# Designing a minibinder for phosphoserine phosphatase

The target is phosphoserine phosphatase from Polaromonas sp.

Target sequence: MQPTEISPGLVVNVATPDLKLSDFKLIAFDMDSTLINIECVDEIADAAGRKAEVAAITEAAMRGEISDYKESLRQRVALLKGVSVASMDEVYRTRLRLNPGAARLVQACKDAGLKVLLVSGGFTFFTDRIRDELGIDYTRSNVLETTDGLLTGRMVDQPWGDICDGEEKRKMLLETCGQLGISPRQAIAMGDGANDLPMMGEAGLSVAYHAKPRVREQAMVAINEGGLDRLLELVK

Starting binder: SKKVTEKQKEELEEFFEEFKEEKEETDNYGELLDFLFDFLSQYDNKKEIQKEFSKLYEEWKKEQ

Structure prediction before any mutation:
């Protein structure tokens, strides 16, 4: 199937004839740069005046000194040592916004009977608040350790694992489908980055949102302009 | 076998073209890190790919 741009910025890579929201029972979202406008770890670091230290981690990675994604995240989280929970709340209130159409899409899915899953390499501080704001049914993300209202610079291991990476997002999607008694083919997965591809590959409908080229090309649908709710243009 | 393939080079170049075009106002280093590690995870010749990535990154930095 050749990609078809059915309207400006809305590309269908795999034909989806007679697509109906009611054919699905679950929709899963990545949080950072998909459901919300920011990368939470980097935004907290920036607000704390540690931008130069984040840049140093990037330079170390370019030299091959950081071995993988989990180590990179651990080093970035370590830069947050001493940041107050109050400062994270301020980031949430003043910098974090839902991406265009997020609330509308989530509500349309809930009205159609879908459960909503939020999986993120971000943090429970933010996913919990987004969950409450949008009425999300399931979440999985990393837990920032705190002592006396301050970040320790560490994350807390969870029963499911240490860090919610791409494989963990895939596992959470499958676990949620199992809980619901549905096939992953009855799930929609939306993301922007390569770490969303494992989850998107399991889902019956994969949607790339303002995504990196590789992700945009591998998803069944790509939203390259406008909001998340552009997906509703494809459903009947 | 250890050399960066043409396909790998094209994928890296496409990423940096898109990254340049996104008009990120400031230092979005997290996105670069996430792409690098996700890309490397797909291939065995990681050291050679990382060298090519670092070259493109330095060129991108000069343009900022």
């Amino acid at each position: 199937m050749q990609p078809t741009e059915i309207s400006p910025g809305l590309v269908v890579n795999v034909a989806t004839p007679d697509l109906k929201l009611s054919d699905f029972k679950l929709i899963a979202f990545d949080m950072d740069s998909t459901l919300i406008n920011i990368e939470c770890v980097d935004e907290i670091a920036d607000a704390a005046g540690r931008k130069a230290e984040v840049a140093a981690i990037t330079e170390a990675a370019m030299r091959g000194e950081i071995s993988d994604y989990k180590e990179s995240l651990r080093q970035r989280v370590a830069l947050l040592k001493g940041v107050s929970v109050a400062s994270m709340d301020e980031v949430y209130r003043t910098r974090l916004r839902l991406n265009p159409g997020a609330a509308r899409l989530v509500q349309a899915c809930k009205d159609a009977g879908l459960k909503v899953l939020l999986v993120s390499g971000g943090f429970t501080f933010f996913t919990d608040r987004i969950r409450d704001e949008l009425g999300i049914d399931y979440t999985r993300s990393n837990v920032l350790e705190t002592t006396d209202g301050l970040l320790t610079g560490r994350m807390v291991d969870q029963p499911w694992g240490d860090i919610c990476d791409g494989e963990e997002k895939r596992k959470m999607l499958l676990e949620t489908c199992g809980q619901l008694g549905i096939s992953p083919r009855q799930a929609i997965a939306m993301g922007d980055g390569a770490n969303d591809l494992p989850m998107m590959g399991e889902a019956g409908l994969s949607v790339a949102y303002h995504a990196k080229p590789r992700v945009r090309e591998q998803a069944m649908v790509a939203i390259n302009e406008g909001g998340l709710d552009r997906l509703l243009e494809l459903v009947k | 076998s250890k050399k960066v393939t043409e396909k790998q080079k094209e994928e890296l170049e496409e990423f940096f073209e898109e990254f340049k075009e996104e008009k990120e106002e400031t230092d979005n280093y997290g996105e670069l890190l996430d792409f690098l590690f996700d890309f490397l995870s797909q291939y065995d010749n990681k050291k050679e790919i990382q060298k090519e990535f670092s070259k493109l990154y330095e060129e991108w930095k000069k343009e900022q």

All structures here are computed rather than measured, so every effect on binding is a prediction.

## The binder's helical face

Q: Round 1 makes the binder changes Phe15Tyr/Phe37Ser. What happens?

A: The pair is predicted to be harmful and is dropped. Binder Phe15 originally touches target Lys212, while Phe37 nestles among target Ala61, Ile66 through Tyr69, and Ser72. The variant cannot be placed reliably, but serine plausibly fills that broad site poorly.

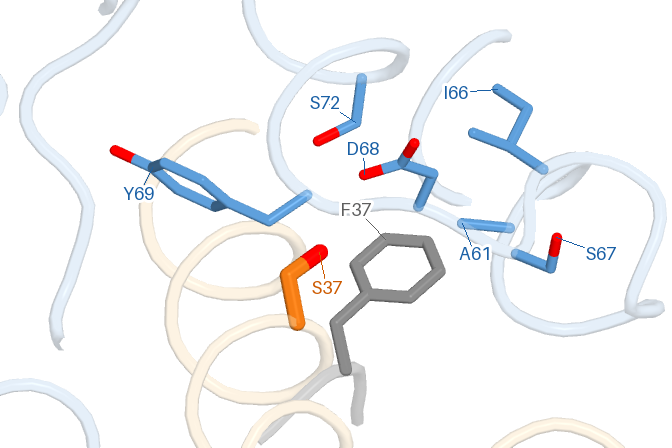
Phe37Ser beside target Ala61, Ile66, Tyr69 and Ser72, with the old side chain gray, the new orange and target residues blue. Throughout, dashed lines are the polar contacts of just the one model drawn; the discussion ignores those that don't recur across predictions.

Q: How does Gln42Tyr/Tyr57Leu fare?

A: It too is predicted to be harmful, so the starting sequence remains the working design. Binder Gln42 hydrogen-bonds to target Arg214, and binder Tyr57 to target Glu59, a bond leucine cannot make. With no dependable model of the new complex, the blame stays unassigned.

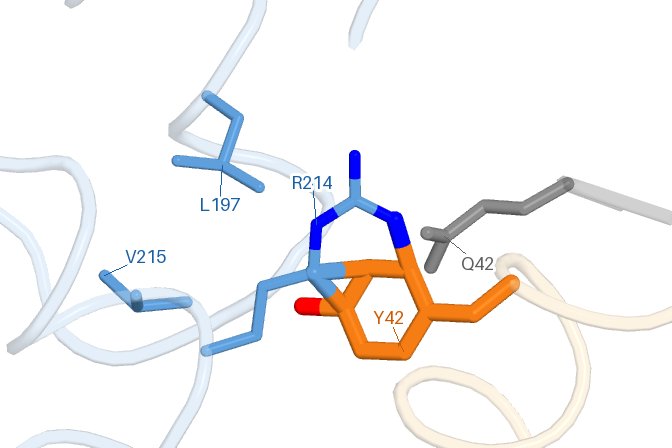
Gln42Tyr near target Leu197, Arg214 and Val215.

## The binder's loop and second helix

Q: What does Asn28Pro/Tyr29Thr do in the loop?

A: This pair is predicted to be helpful and is kept. Binder Thr29 retains tyrosine's contacts with target Ala55 and Thr58, adds Val54, and hydrogen-bonds through its backbone to Thr58. Binder Pro28 makes no lasting contact, though its rigidity may shape the loop.

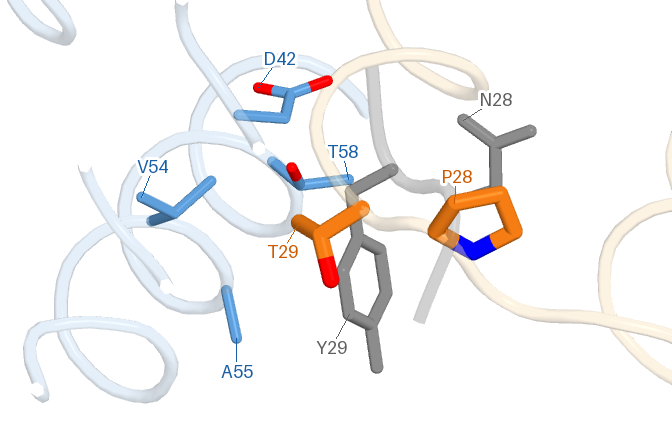
Asn28Pro/Tyr29Thr beside target Asp42, Val54, Ala55 and Thr58.

Q: What about Phe35Asp/Gln42Leu?

A: Predicted to be helpful, both join the working design. Binder Phe35 leaned on target Lys212, whereas Asp35 answers its charge with a salt bridge. Binder Leu42 rests against target Ala194 and Arg214, where glutamine only grazed the arginine. Either could explain the gain.

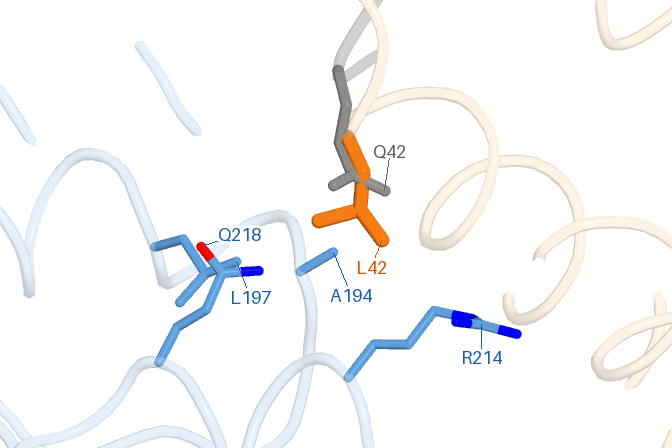
Gln42Leu among target Ala194, Leu197, Arg214 and Gln218.

Q: Where does Glu31Lys/Leu36Phe lead?

A: The round is predicted to be harmless but no better, and is set aside. Binder Lys31 gains a salt bridge to target Asp192, while binder Asp35 loses its bridge to target Lys212, perhaps an even trade. Binder Phe36 touches target Ala61 and Met62 just as leucine did.

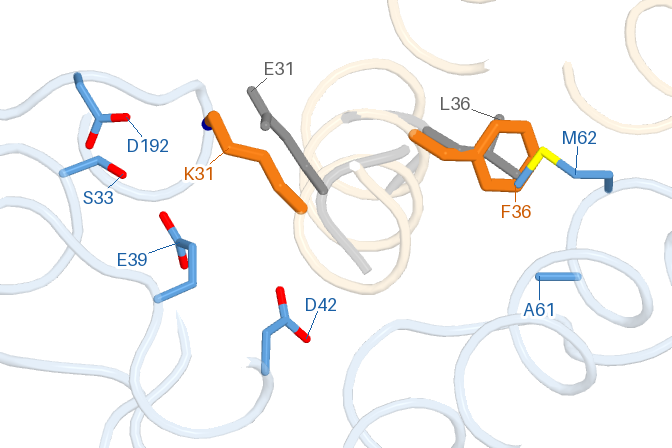
Glu31Lys/Leu36Phe with target Glu39, Asp42, Ala61, Met62 and Asp192.

## Contacts across the binder's helices

Q: What comes of Glu11Trp/Thr29Pro/Ser54Tyr?

A: The trio is predicted to be very harmful and is discarded. Binder Pro29, lacking an amide hydrogen, loses the backbone bond to target Thr58. Binder Tyr54 touches target Met62 and Gly64 but gives up serine's hydrogen bonds to their backbones. Both losses are suspects, while binder Trp11 keeps the contact with target Arg214.

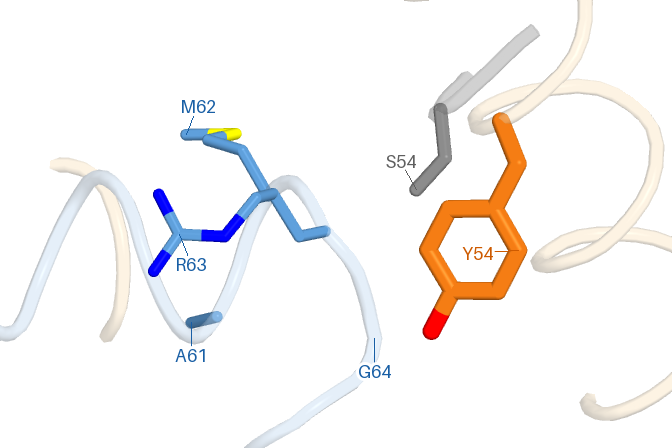
Ser54Tyr beside target Ala61, Met62, Arg63 and Gly64.

Q: Round 7 brings Lys9Met/Leu33Thr/Ile49Leu. With what result?

A: It is predicted to be slightly helpful and carries forward. Binder Leu33 lay against target Thr58, Ser72 and Arg76; the smaller threonine hydrogen-bonds to Thr58 and touches Ala61, which may suit this partly polar spot. Binder positions 9 and 49 have no consistent target contact before or after.

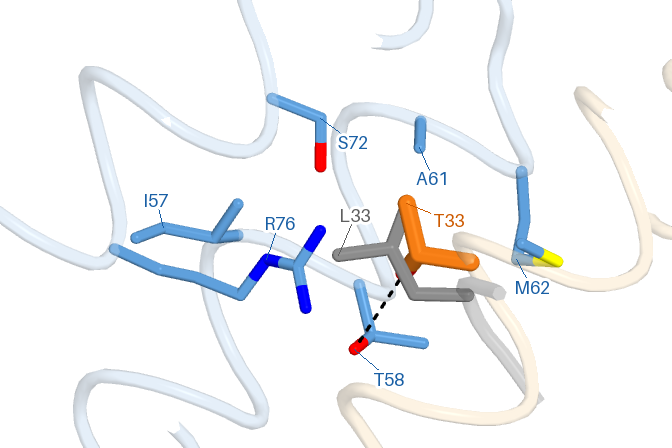
Leu33Thr among target Thr58, Ala61, Ser72 and Arg76.

Q: How does the design respond to Leu32Ile/Asp38Thr?

A: These changes are predicted to be harmful, and neither stays. Binder Asp38 meets target Ala194 and Asn195, but threonine reaches only Ala194. Binder position 32 remains marginal to the interface, while neighboring Thr33 loses its bond to target Thr58. The new beta-branched side chains may also strain the helix.

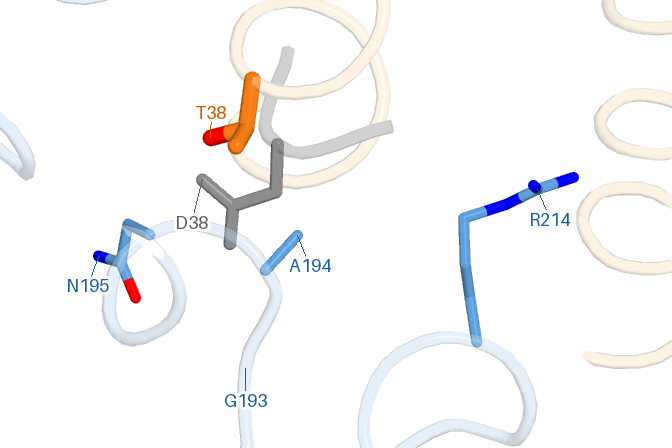
Asp38Thr near target Gly193, Ala194, Asn195 and Arg214.

## Around target Thr58 and Arg63

Q: What follows from Thr29Tyr/Leu42Gln?

A: Restoring these starting residues is predicted to be harmful, so both are rejected. Binder Tyr29 keeps the backbone bond to target Thr58, spreads over Asp42, Lys51 and Val54, and hydrogen-bonds to Asp46. Binder Gln42 still touches target Arg214. The contacts, richer if anything, do not explain the decline.

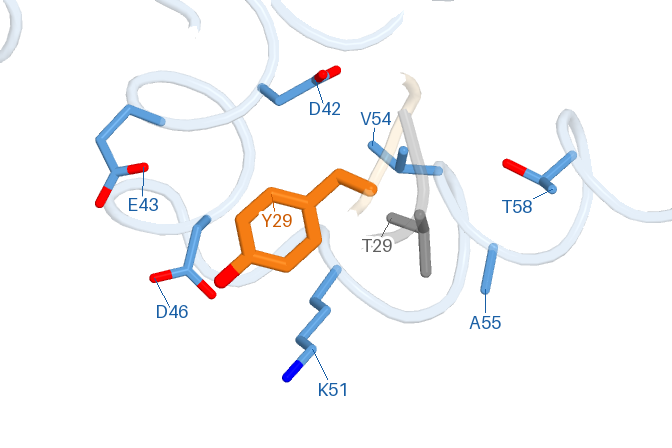
Thr29Tyr beside target Asp42, Asp46, Lys51, Val54 and Thr58.

Q: And Thr29Met/Asp34Asn?

A: This pair is predicted to be harmless, with no gain to keep. Binder Met29 holds the backbone bond to target Thr58 and adds contacts with Asp42, Asp46 and Lys51. Binder Asn34 avoids aspartate's repulsion from target Glu39, but leaves Tyr69 and reduces the Arg76 salt bridge to a hydrogen bond. These effects may cancel.

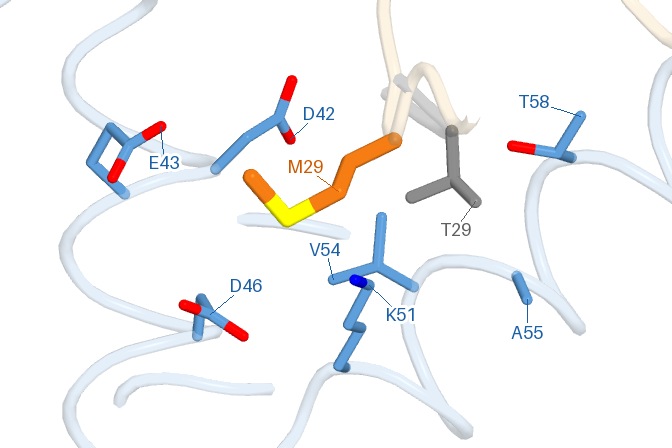
Thr29Met beside target Asp42, Asp46, Lys51 and Thr58.

Q: What does Glu58Ile do alone?

A: The change is predicted to be slightly helpful and is adopted. Binder Glu58 rested on target Arg63, which isoleucine merely brushes, and binder Leu32 now settles against target Thr58. The benefit may be indirect, since the local contact does not account for it.

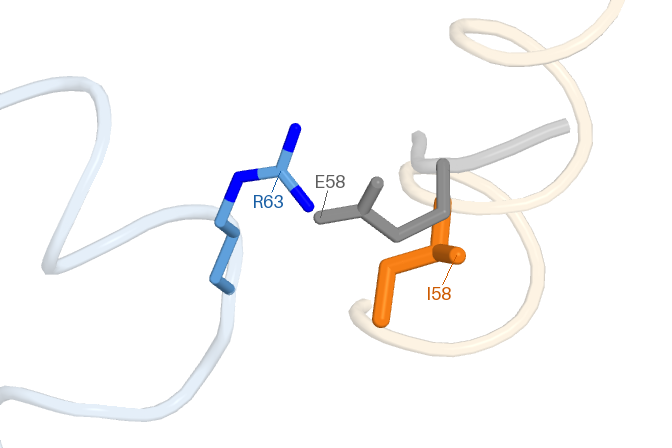
Glu58Ile next to target Arg63.

## Around target Glu39 and Tyr69

Q: Round 12 tries Asp34Glu/Phe37Val. How does it go?

A: It is predicted to be very harmful, and the working design stands. Binder Glu34 preserves the salt bridge to target Arg76, though it leaves Tyr69. Binder Val37 touches only target Tyr69, where phenylalanine also covered Ala61, Ile66, Ser67, Asp68 and Ser72. Losing the ring is the likelier cause, although it is not tested alone.

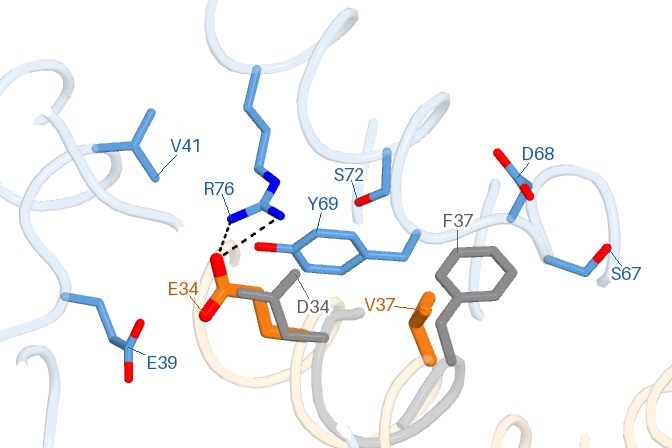
Asp34Glu/Phe37Val with target Glu39, Tyr69, Ser72 and Arg76.

Q: What is the effect of Lys23Tyr/Glu31Lys?

A: Together they are predicted to be helpful, and both stay. Binder position 23, previously without a stable partner, now hydrogen-bonds to target Glu59. Binder Lys31 keeps glutamate's contacts with target Glu39 and Asp42 without pressing a negative charge against them. The same lysine brought no net gain alongside Leu36Phe, so it cannot take sole credit.

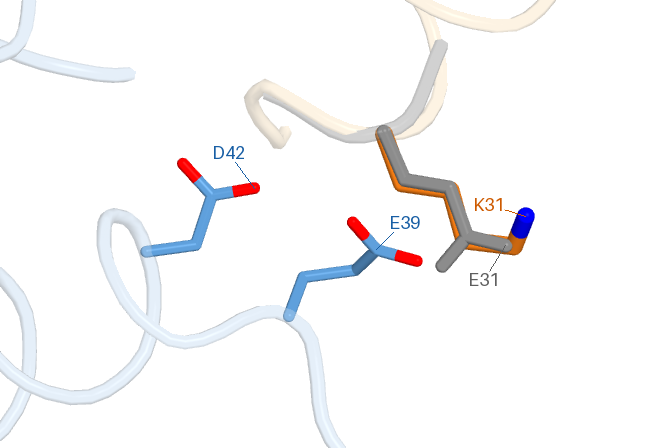
Glu31Lys beside target Glu39 and Asp42.

## The binder's loop and surrounding helices

Q: How does Glu24Lys/Asp27Gly turn out?

A: The pair is predicted to be helpful and is retained. Neither position holds onto the target before or after. However, binder Pro28 now touches target Glu59 and hydrogen-bonds through its backbone to Thr58, suggesting that glycine's flexibility may let the loop reseat.

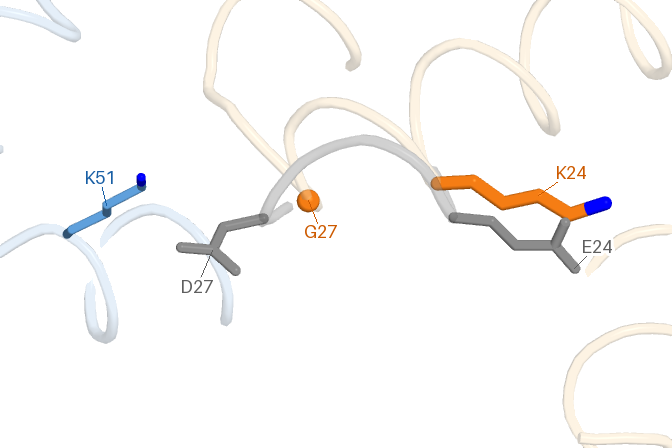
Glu24Lys/Asp27Gly shown with target Lys51.

Q: What happens with Thr33Leu/Asp34Trp/Tyr57Arg?

A: The set is predicted to be slightly harmful and is left behind. Binder Leu33 loses the hydrogen bond to target Thr58, and binder Trp34 trades target Tyr69 and the Arg76 salt bridge for contact with Gly193. Binder Arg57 bridges to target Glu59, perhaps compensating in part, but sits near the positive Arg63.

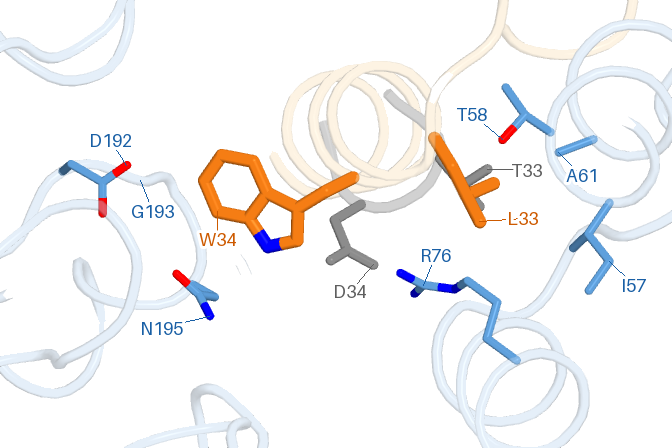
Thr33Leu/Asp34Trp among target Thr58, Ala61, Arg76 and Gly193.

Q: Round 16 introduces Pro28Lys/Thr29Glu/Asp35Tyr. What results?

A: The combination is predicted to be harmful and is dropped. Binder Lys28 and Glu29 gain salt bridges to target Glu59 and Lys51, respectively. Yet binder Tyr35 cannot bridge to target Lys212, and binder Tyr23 loses its bond to Glu59. Those losses, or a looser loop without proline, may outweigh the gains.

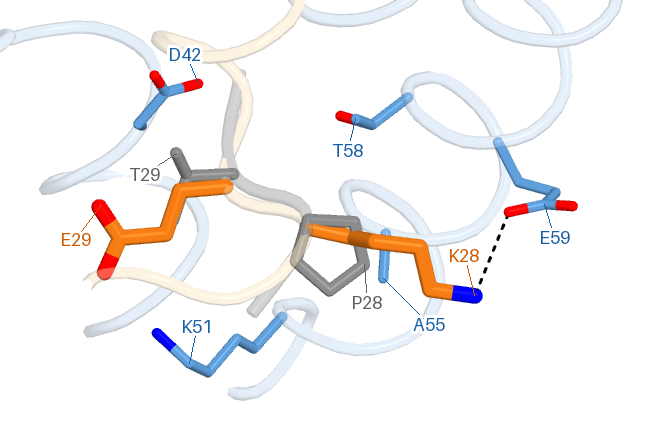
Pro28Lys/Thr29Glu beside target Lys51, Ala55, Thr58 and Glu59.

Q: What about Pro28His/Tyr57Asp?

A: Predicted to be very harmful, this pair is discarded. Binder His28 swaps the backbone bond to target Thr58 for bonds to Ala55 and Glu59. Binder Asp57 keeps target Met62 but loses Arg63, and binder Asp35 parts from target Lys212. Replacing an aromatic cover for Met62 with a small charged group may be costly, as may losing proline.

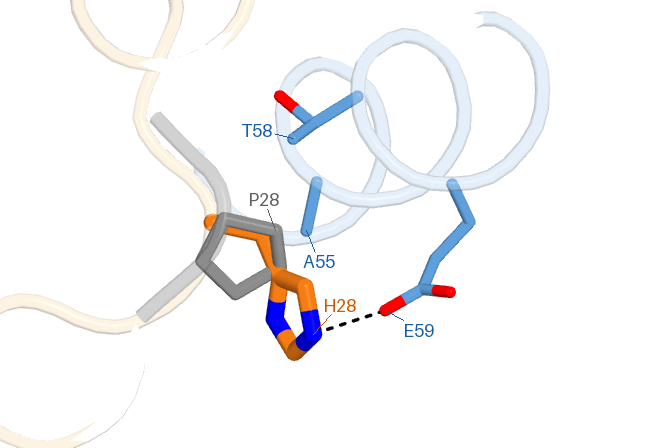
Pro28His against target Ala55, Thr58 and Glu59.

Q: How does Pro28Asn/Ser54Ala compare?

A: It is predicted to be harmful and is not kept. Binder Asn28 hydrogen-bonds to target Ala55 and Glu59 in place of Thr58. Binder Ala54 still touches target Arg63 but has no hydroxyl for the Met62 and Gly64 backbones. Either change could be responsible.

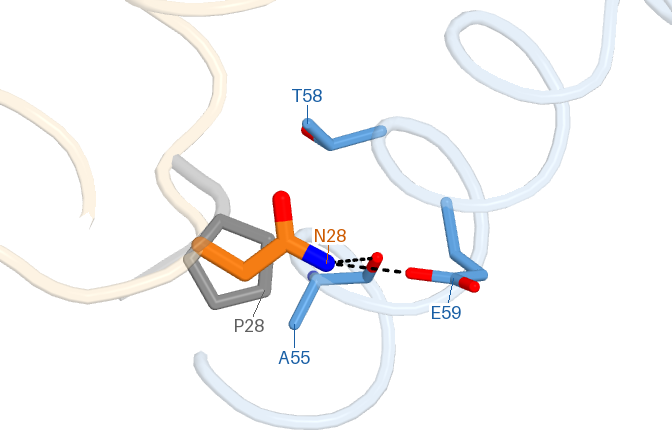
Pro28Asn against target Ala55, Thr58 and Glu59.

Q: What does Thr29Leu/Asp34Asn bring?

A: The round is predicted to be harmless, roughly a tie, and the working design stays. Binder Leu29 maintains the backbone bond to target Thr58 and touches Asp42. Binder Asn34 again exchanges the salt bridge to target Arg76 for a hydrogen bond, possibly offset by less repulsion from Glu39.

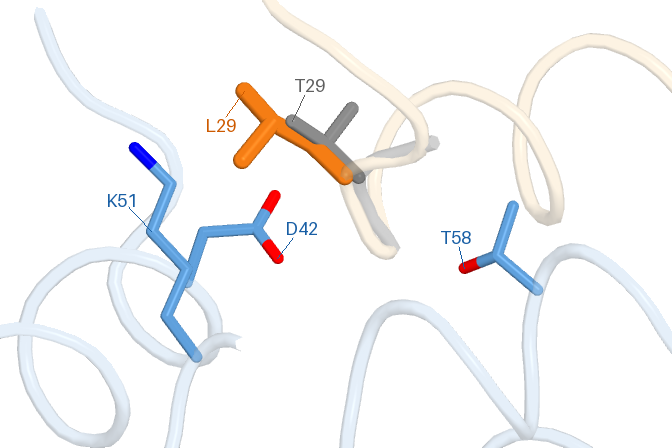
Thr29Leu near target Asp42, Lys51 and Thr58.

## The whole interface

The best design emerges in round 14 and is predicted to bind far better than the start. It carries Lys9Met/Lys23Tyr/Glu24Lys/Asp27Gly/Asn28Pro/Tyr29Thr/Glu31Lys/Leu33Thr/Phe35Asp/Gln42Leu/Ile49Leu/Glu58Ile.

Final binder: SKKVTEKQMEELEEFFEEFKEEYKETGPTGKLTDDLFDFLSLYDNKKELQKEFSKLYIEWKKEQ

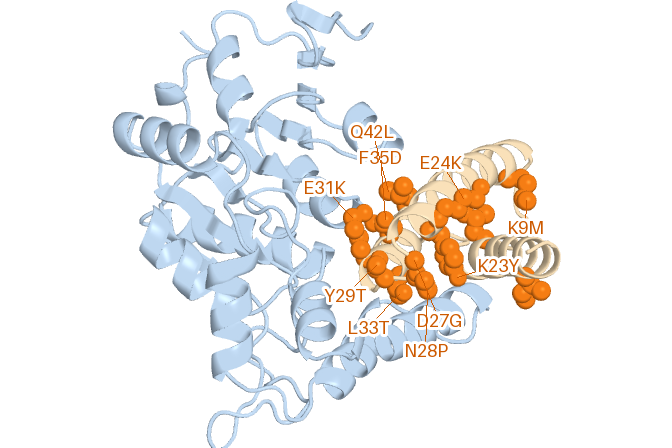
The final complex, with the target pale blue, the binder pale orange and side chains that differ from the start as orange spheres.

Most changes come in groups, so preferences at single positions are inferences. The predictions favor a large aromatic side chain, binder Phe37, against target Ile66 through Tyr69 and Ser72. Binder Phe19, Leu36, Phe53 and Tyr57 give target Met62 a hydrophobic surround, while the polar binder residues Gln50 and Ser54 hydrogen-bond to the nearby target backbone.

In the binder's loop, they favor Gly27 and Pro28, with the backbone at 28 and 29 bonding to target Thr58. Threonine serves at 29, and methionine or leucine is tolerated alongside Asn34. Nearby, binder Thr33 and Tyr23 offer hydroxyls to target Thr58 and Glu59.

Along the second helix, the favored binder sets Lys31 by target Glu39, Asp34 or Asn34 by target Arg76, Asp35 by target Lys212, Asp38 by target Asn195, and Leu42 by target Ala194 and Arg214. The predictions disfavor combinations that shrink binder Phe37, replace Pro28, Ser54 or Tyr57, or put proline at 29, and they do not reliably reward extra contacts or salt bridges.